Student: The target is a YolD-like protein, with this sequence: MSTAIPKPPKKKGASKKGPRPCMDEFEQQEAAELIQLAVQDNTELVFTVYRKYKEPDIIQGKIVKLEQQMGRIVVSEDPNTIHKIQFMDILKIETPS

The starting binder is an antibody Fv: VH: QVQLQESGPGLVKPSETLSLTCTVSGFDIFFSTLHWVRQAPGKGLEWLGVILFLGTTNYNTPFTSRLTISVDTSKNQFSLKLSSVTAADTAVYYCARFFSYAFLHWGQGTLVTVSS VL: EIVLTQSPDFQSVTPKEKVTITCRASQSVGSYLHWYQQKPDQSPKLLIKHASTLQSGIPSRFSGSGSGTDFTLTINSLEAEDAATYYCQQSYSSPFTFGQGTKLEIK

Structure prediction before any mutation:
């Protein structure tokens, strides 16, 4: 079902202004679409996650649940490795290559 | 099945606020990028604005002072308020789901007439 | 703001003929140009996304081509059900804009 769709240019850097990087308008739309598809199809995603004072974490796994009230997504890398990722810490979401 | 349905008063008096609701089913509204588009009778389509899943909004320039788009995830609804309306705001109003960089799903549309 | 200009505004066409509708952007939109069909009293329906990708469920007689500023929607062997107004739309940059529309009628 997926098609190779060129990414729009990062023209309106509507990223939230602040001391750390965040997703712009089109990155947020793309992330939301990827999450919806992965939940529907029970497939893996690759999350690039902001970490203060170090390089971002790269987490690959399946979405186990969406904890909206806590502002986070629960991702299972394997049965013994569960990540709780804050929405605001997500820098990029991709499908595995 | 994805469905979107607009609702609200069909008649609004000049200078008042137009208020519409889009009710969504078939997926969680929280991760949806939902837009409002309108079409004056006999005219083309005009993009009004969007609310993103993290809650930021982006409005078409003529509407920045009058338009508010919001979401209520507990009710699977997002809303449009347009203040200080005139006859020029008479249109069919659509909510639309943006997916793969295009408007994939549209509501049926609701006509709002601005008249004394 | 990117202005999309369609041509023609109106066309009356005999069934089974080939129809070509053009859309010209005031500046490059890459491939972020999409086509919609709107029948009377209905909401728009997505036909073609990203200039040339046929949306699922749309008949293969519809096709799109182009990139940058010049885009074409083609209907090979027009059918009576294709009587509608057709719009191009760009999602390259905010604000998103639509062409003025092309109305097709069947003779």
């Amino acid at each position: 079902m997926s098609t190779a769709i060129p990414k729009p240019p990062k023209k309106k850097g509507a990223s939230k202004k602040g001391p750390r990087p965040c997703m712009d308008e089109f990155e947020q739309q793309e992330a939301a679409e990827l999450i919806q598809l992965a939940v529907q199809d029970n497939t893996e995603l690759v999350f690039t996650v902001y970490r203060k004072y170090k390089e971002p974490d790269i987490i690959q796994g399946k979405i186990v649940k969406l904890e909206q009230q806590m502002g986070r997504i629960v991702v299972s890398e394997d049965p013994n490795t569960i990540h709780k990722i804050q929405f605001m810490d997500i820098l990029k979401i991709e499908t595995p290559s | 099945q994805v469905q979107l349905q607009e609702s609200g008063p069909g008649l609004v008096k000049p200078s008042e606020t137009l208020s519409l609701t889009c009710t969504v089913s078939g997926f969680d509204i929280f991760f949806s990028t939902l837009h409002w588009v309108r079409q004056a009778p006999g005219k083309g389509l005009e993009w009004l604005g969007v609310i993103l899943f993290l809650g930021t909004t982006n409005y078409n320039t003529p509407f920045t002072s009058r338009l508010t788009i919001s979401v209520d995830t507990s009710k699977n609804q997002f809303s449009l308020k347009l203040s200080s309306v005139t006859a020029a705001d008479t249109a069919v109003y659509y909510c639309a789901r943006f997916f793969s960089y295009a408007f994939l799903h549209w509501g049926q549309g609701t006509l709002v007439t601005v008249s004394s | 703001e990117i202005v999309l200009t369609q041509s023609p505004d109106f066309q009356s066409v005999t069934p089974k003929e080939k129809v070509t509708i053009t859309c010209r952007a005031s500046q490059s939109v890459g491939s972020y140009l999409h086509w919609y069909q709107q029948k009377p009293d209905q909401s728009p329906k997505l036909l073609i996304k990203h200039a040339s990708t046929l949306q699922s469920g749309i008949p293969s007689r519809f096709s799109g081509s182009g990139s940058g500023t010049d885009f074409t929607l083609t209907i090979n062997s027009l059918e009576a059900e294709d009587a509608a107004t057709y719009y191009c739309q760009q999602s390259y940059s905010s604000p998103f804009t639509f062409g003025q529309g092309t109305k097709l009628e069947i003779k």

Where does it sit?

Tutor: Mainly along the helix from Glu25 to Leu37 and a neighbouring patch around Leu66, Gln68 and Phe87. All structures and binding outcomes here are computed, not measured. Numbering is sequential along each chain; antibody residues are marked VH or VL, and unmarked ones are the target's.

Student: VL Tyr32 hydrogen-bonds to the backbone of Pro6 and Lys7, and VL Tyr92 rests on Pro9. Does binding survive VL Y32F + VL Y92Q?

Tutor: It is predicted to survive intact, so the start remains our reference, the best design so far. Both positions lose steady contact, suggesting that their hold on the target's N-terminal stretch matters little.

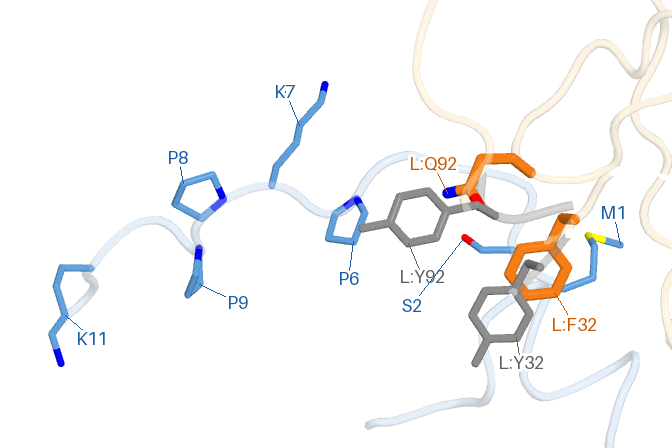
VL Y32F + VL Y92Q, with old side chains gray, new ones orange and target residues, including Pro6 to Pro9, blue. These views use one predicted model apiece and draw its polar contacts as dashes; only those that persist from model to model count as bonds in the text.

Student: VH Thr33 touches Gln29, while VH Tyr101 touches Pro8 and hydrogen-bonds to Glu30. Does VH T33F + VH Y101W improve or spoil binding?

Tutor: Neither, by prediction, and the reference stays. The phenylalanine meets Gln29 and Ala32; the tryptophan meets Pro8, Phe26 and Gln29. Extra packing may offset the lost hydrogen bond.

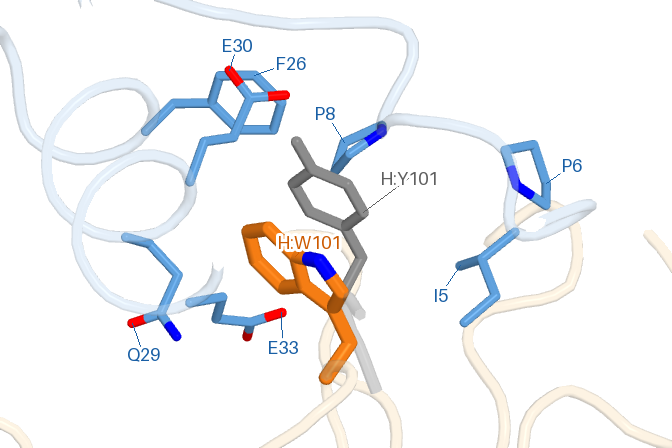
VH Y101W with Pro8, Phe26, Gln29 and Glu30.

Student: VH Phe98 lies against Gln29, and VL Tyr92 against Pro9. Imagine VH F98L + VL Y92F: how would affinity compare?

Tutor: Predicted affinity is comparable, so neither is kept. The leucine only grazes Gln29, while the new phenylalanine still covers Pro9, apparently needing no hydroxyl.

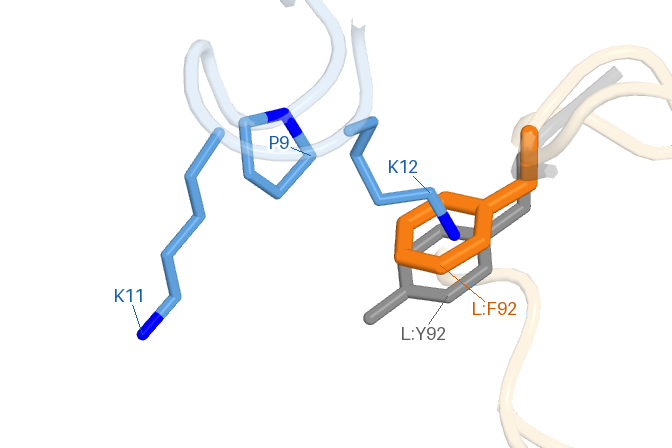
VL Y92F with Pro9, Lys11 and Lys12.

Student: VH Phe53 contacts Gln28 and Ala32, and VL Phe96 contacts Phe26. Is VH F53P + VL F96L a stronger binder or a weaker one?

Tutor: Far stronger in the prediction, and it becomes the reference. The proline meets Phe87, the leucine has no steady contact, and the pose shifts so that the backbones of VH Ile29 and VH Phe30 hydrogen-bond to Gln68. Compact proline may let the loops settle closer, though neither replacement is tested alone.

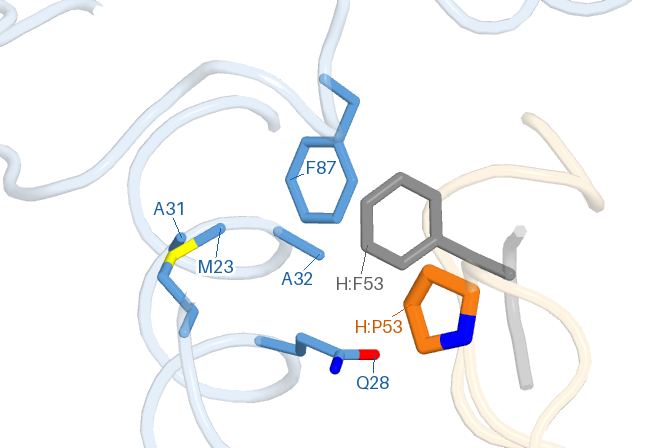
VH F53P with Gln28, Ala32 and Phe87.

Student: VH Leu54 touches Gln28, Phe87 and Met88; VH Ser100 bonds through its backbone to Glu33; VH Tyr101 engages Phe26 and Glu30; VL Tyr32 now lacks a steady partner. What should I expect from VH L54I + VH S100T + VH Y101N + VL Y32W?

Tutor: Greatly diminished binding is expected, so the mutant is dropped. The threonine keeps the backbone bond and the tryptophan reaches Met1 and Ser2, but the isoleucine leaves Phe87 and Met88, and the short asparagine loses Phe26 and Glu30. Either loss could be responsible.

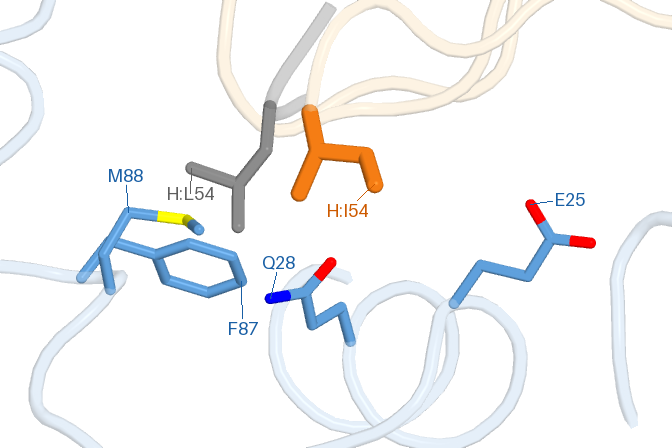
VH L54I with Glu25, Gln28, Phe87 and Met88.

Student: VH Leu52 rests against Glu25. Does binding survive VH L52F?

Tutor: Yes, and predicted binding improves greatly, making this the reference. The ring still lies on Glu25, but the pose shifts: VH Thr33 meets Gln29, VH Pro53 meets Gln28, and the VH Leu54 backbone hydrogen-bonds to Gln28. The flat ring probably seats the loop better against the helix.

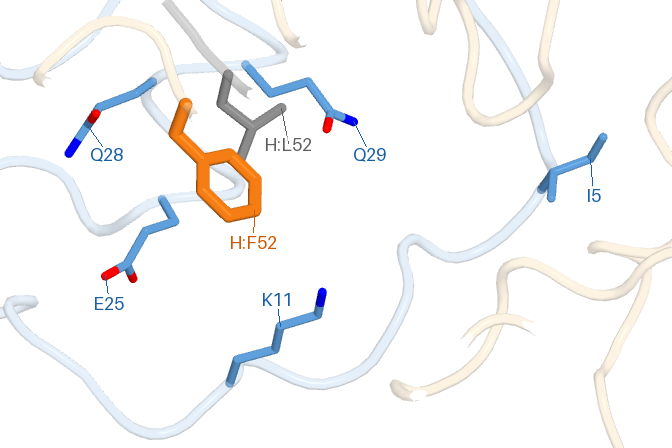
VH L52F with Glu25, Gln28 and Gln29.

Student: VH Phe52 touches Glu25; VH Phe99, Glu33 and Leu37; VH Tyr101, Pro8 and Glu30; VL Tyr32, Ile5 and Pro6. Does VH F52L + VH F99L + VH Y101Q + VL Y32V tend to improve or spoil binding?

Tutor: It is predicted to spoil it badly, and the reference stands. The pose shifts, and these positions lose Glu25, Leu37, Glu30 and their N-terminal partners. Undoing the helpful VH Phe52 probably contributes, but four rings disappear together.

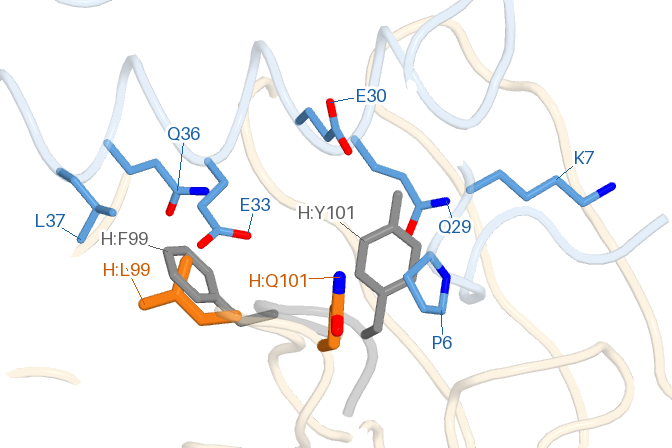
VH Y101Q + VH F99L with Glu30, Glu33 and Leu37.

Student: VH Phe31 nestles among Ile35, Gln36, Leu66, Gln68, Ile73 and Phe87, and VH Ser100 bonds to Glu33. VH Asn58 and VL Ser94 have no steady partners. How would VH F31M + VH N58W + VH S100H + VL S94E compare?

Tutor: Modelled affinity is much lower, so nothing is kept. The methionine occupies much the same pocket, the tryptophan adds Glu25, the histidine adds Leu37, and the glutamate finds no partner. Methionine may fit less snugly than a ring, although VH Tyr101 also loses its bond to Glu30.

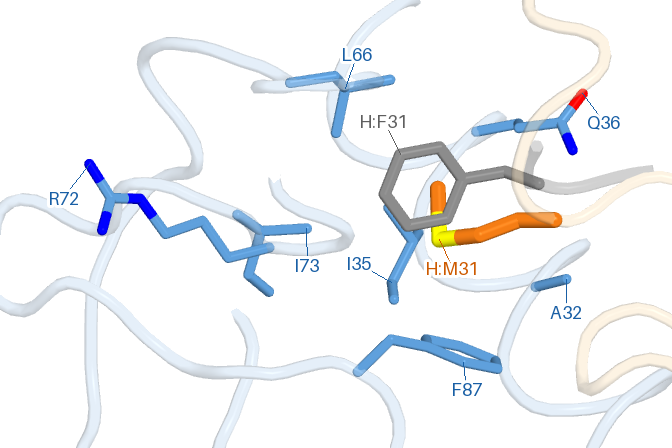
VH F31M with Ile35, Leu66, Ile73 and Phe87.

Student: VH Asp28 lies against Leu66 and Gln68, VH Phe52 against Glu25, and VL Tyr32 against Ile5 and Pro6; VL Ser94 is free. Is VH D28A + VH F52H + VL Y32R + VL S94R stronger or weaker?

Tutor: Stronger, as computed, and all four carry forward. The alanine's backbone hydrogen-bonds to Gln36, and the histidine to the Glu25 backbone. VL Arg94 forms a salt bridge with Glu25 and touches Phe26, while VL Arg32 has no steady contact. A more positive binder may suit this acidic helix, but the credit cannot be divided.

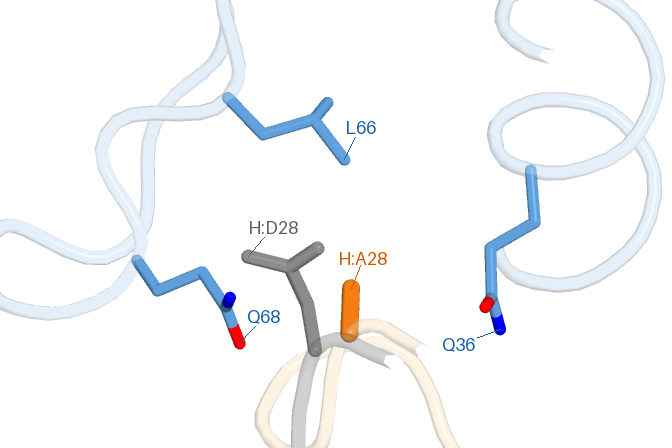
VH D28A with Gln36, Leu66 and Gln68.

Student: VH Pro53 now touches Gln28, Gln29 and Phe87. What is the expected effect of VH P53K?

Tutor: A large expected loss of binding, so proline stays. Lysine retains only Phe87, and the neighbouring loop loses contacts with Gln29, Ala32 and Gln36. A long, charged chain seems to fit poorly here.

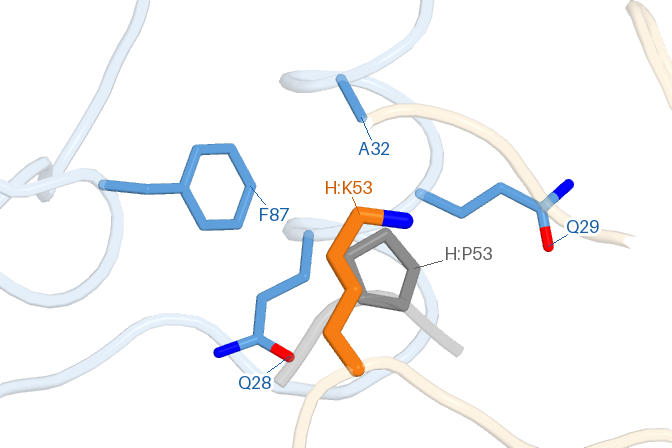
VH P53K with Gln28, Gln29 and Phe87.

Student: VH Phe31 fills the pocket lined by Ile35, Leu66, Ile73 and Phe87. Does binding survive VH F31N?

Tutor: No, predicted binding weakens sharply, and the reference holds. The mutant cannot be placed reliably, so its contacts are unknown. A small polar amide is presumably a poor match for that greasy pocket.

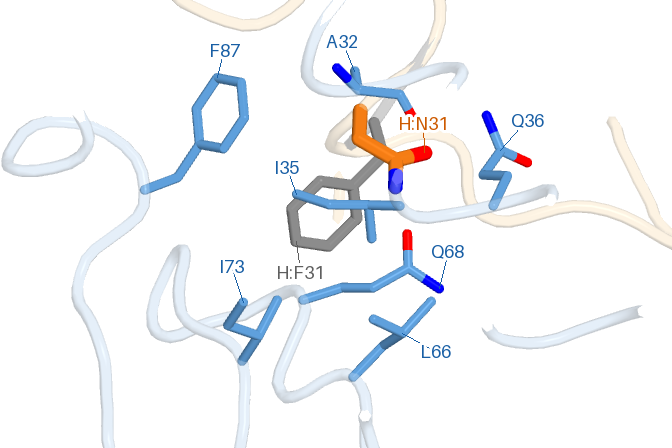
VH F31N laid onto the reference pose, with Ile35, Leu66, Ile73 and Phe87.

Student: VH His52 and VL Arg94 engage Glu25, VH Tyr101 bonds to Glu30, and VL Arg32 is free. Does VH H52L + VH Y101F + VL R32Y + VL R94S improve or spoil binding?

Tutor: It spoils predicted binding and is set aside. The pose shifts, the hydrogen bond and salt bridge to Glu25 vanish, and the phenylalanine, lacking a hydroxyl, trades Glu30 for Pro6 and Phe26. Those polar losses may matter, as may the return to VH Leu52.

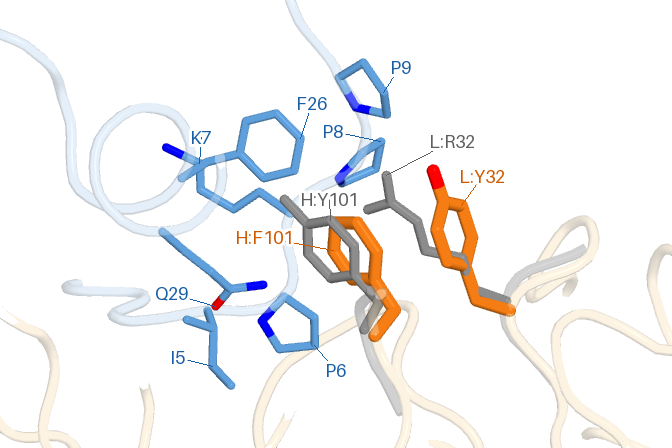
VH Y101F + VL R32Y with Pro6, Pro8, Phe26 and Gln29.

Student: Imagine only VH P53N, replacing the proline against Gln28, Gln29 and Phe87. How would affinity compare?

Tutor: Computed affinity is lower than that of the reference, which stays. Asparagine keeps Phe87 but loses both glutamines, as lysine does. Proline's rigid shape may matter as well as its size.

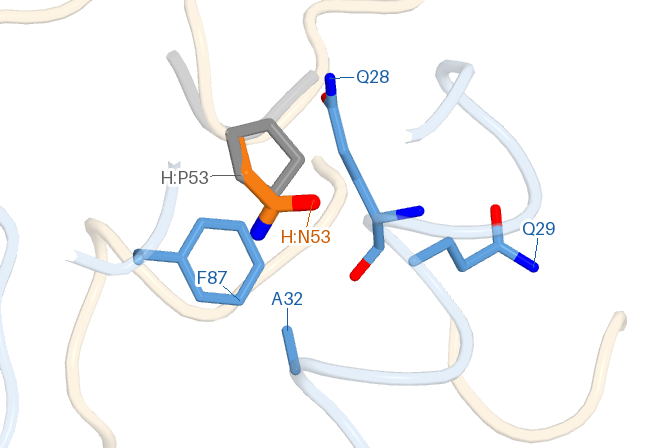
VH P53N with Gln28, Gln29 and Phe87.

Student: VH Ala28 touches Gln36 and Gln68, and VH Tyr101 bonds to Glu30. Is VH A28D + VH Y101V stronger or weaker?

Tutor: Much weaker by prediction, so neither is adopted. The aspartate keeps the backbone bond to Gln36, but the valine loses Glu30 and merely brushes Glu33. Valine is probably too short, though the added negative charge could also hurt.

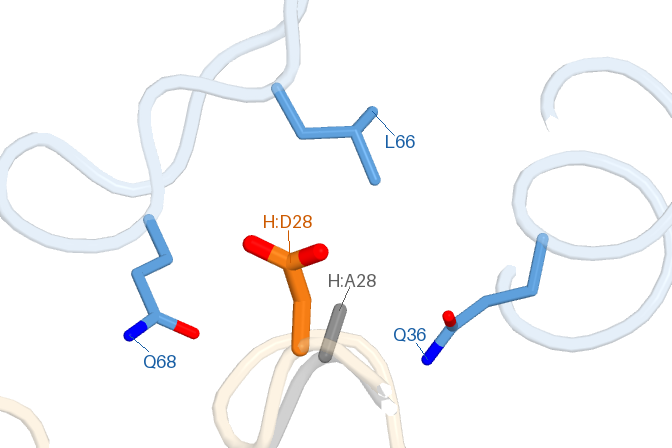
VH A28D with Gln36, Leu66 and Gln68.

Student: VH Ser32 bonds to Gln36 and VH His52 to Glu25; VH Thr33 touches Gln29; VH Pro53 touches Gln28, Gln29 and Phe87. What is expected of VH S32T + VH T33I + VH H52R + VH P53F?

Tutor: Binding is expected to fall steeply, leaving the reference unchanged. The isoleucine and phenylalanine still lie against the helix, but the threonine and arginine make neither hydrogen bond. Four larger side chains may crowd this surface.

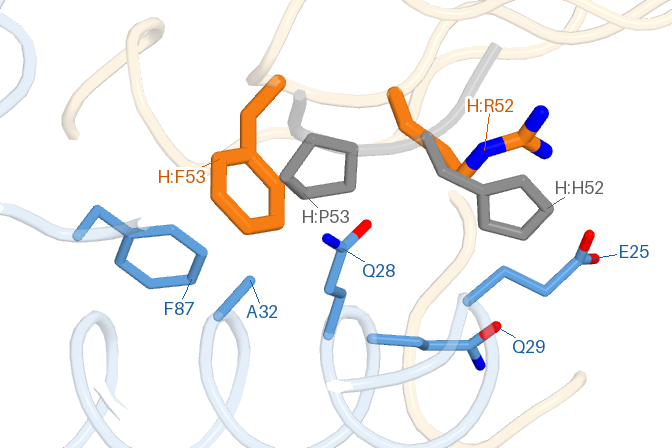
VH P53F + VH H52R with Glu25, Gln28, Ala32 and Phe87.

Student: VH Thr56 touches Glu25. Does binding survive VH T56H?

Tutor: Yes, predicted binding is about the same, and threonine stays. The histidine adds a hydrogen bond to Glu25 while VH Ala28 loses its bond to Gln36, perhaps an even trade.

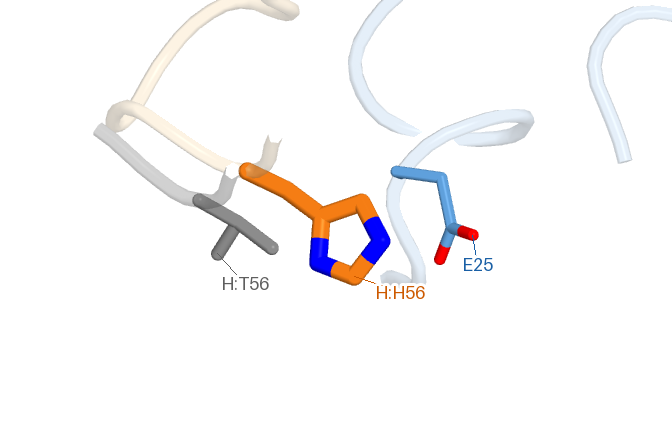
VH T56H with Glu25.

Student: VL Arg94 pairs with Glu25 and touches Phe26. Does VL R94S alone improve or spoil binding?

Tutor: It seems to do neither in the prediction, so arginine stays. Serine only grazes Ser2, implying that the salt bridge is dispensable. The earlier mutant containing this replacement probably suffers from its other changes.

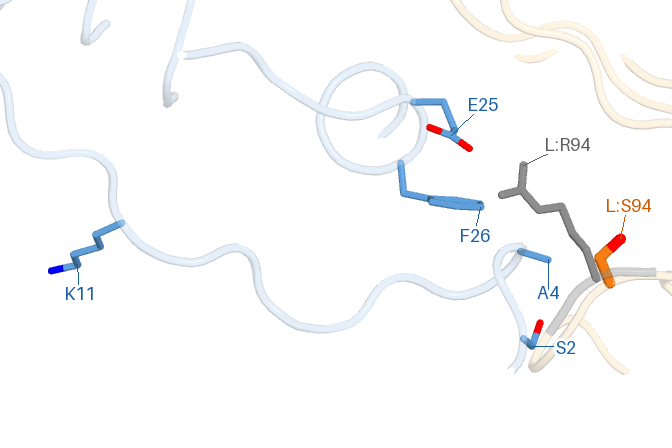
VL R94S with Ser2, Glu25 and Phe26.

Student: VL Arg32 has no steady partner. How would affinity compare with VL R32H?

Tutor: Modelled affinity is roughly unchanged, and the reference stays. Histidine is likewise unengaged, and new contacts from other residues to Ile5 appear to add little.

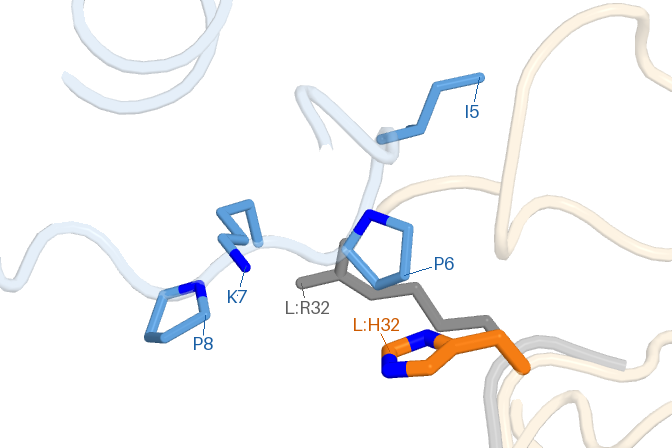
VL R32H with Ile5, Pro6, Lys7 and Pro8.

Student: Which design is best overall?

Tutor: The one carrying VH D28A + VH L52H + VH F53P + VL Y32R + VL S94R + VL F96L. It is predicted to bind far better than the start, with a confidently modelled interface. Its sequence is: VH: QVQLQESGPGLVKPSETLSLTCTVSGFAIFFSTLHWVRQAPGKGLEWLGVIHPLGTTNYNTPFTSRLTISVDTSKNQFSLKLSSVTAADTAVYYCARFFSYAFLHWGQGTLVTVSS VL: EIVLTQSPDFQSVTPKEKVTITCRASQSVGSRLHWYQQKPDQSPKLLIKHASTLQSGIPSRFSGSGSGTDFTLTINSLEAEDAATYYCQQSYSRPLTFGQGTKLEIK

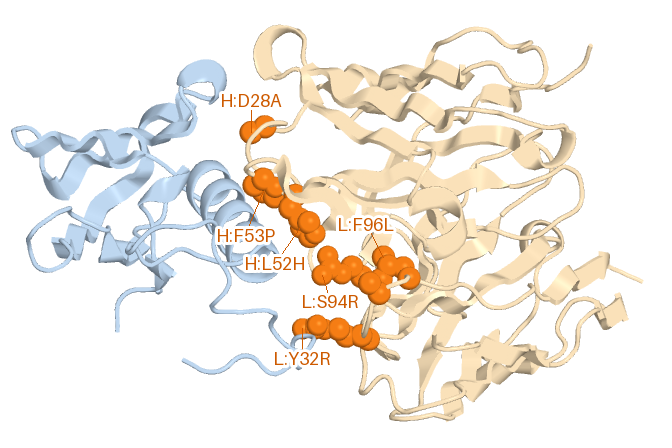
The final complex, with the target pale blue, the binder pale orange and side chains that differ from the start as orange spheres.

Student: What does this target want from a binder?

Tutor: The predictions favor an interface carried by VH. That means a hydrophobic ring, VH Phe31, in the pocket of Ile35, Leu66, Ile73 and Phe87, with nearby backbone bonds to Gln36 and Gln68. They favor compact, rigid VH Pro53 against Gln28, Gln29 and Phe87, and phenylalanine or histidine at VH position 52 over Glu25. At VH position 101, tyrosine reaching Glu30, or possibly tryptophan, looks preferable, though that evidence comes only from combined replacements.

They disfavor asparagine at VH position 31, lysine or asparagine at VH position 53, leucine at VH position 52, and probably smaller, nonaromatic residues at VH position 101. VL positions 32, 92 and 94 appear tolerant, and extra contacts with the target's N-terminal stretch bring little predicted benefit.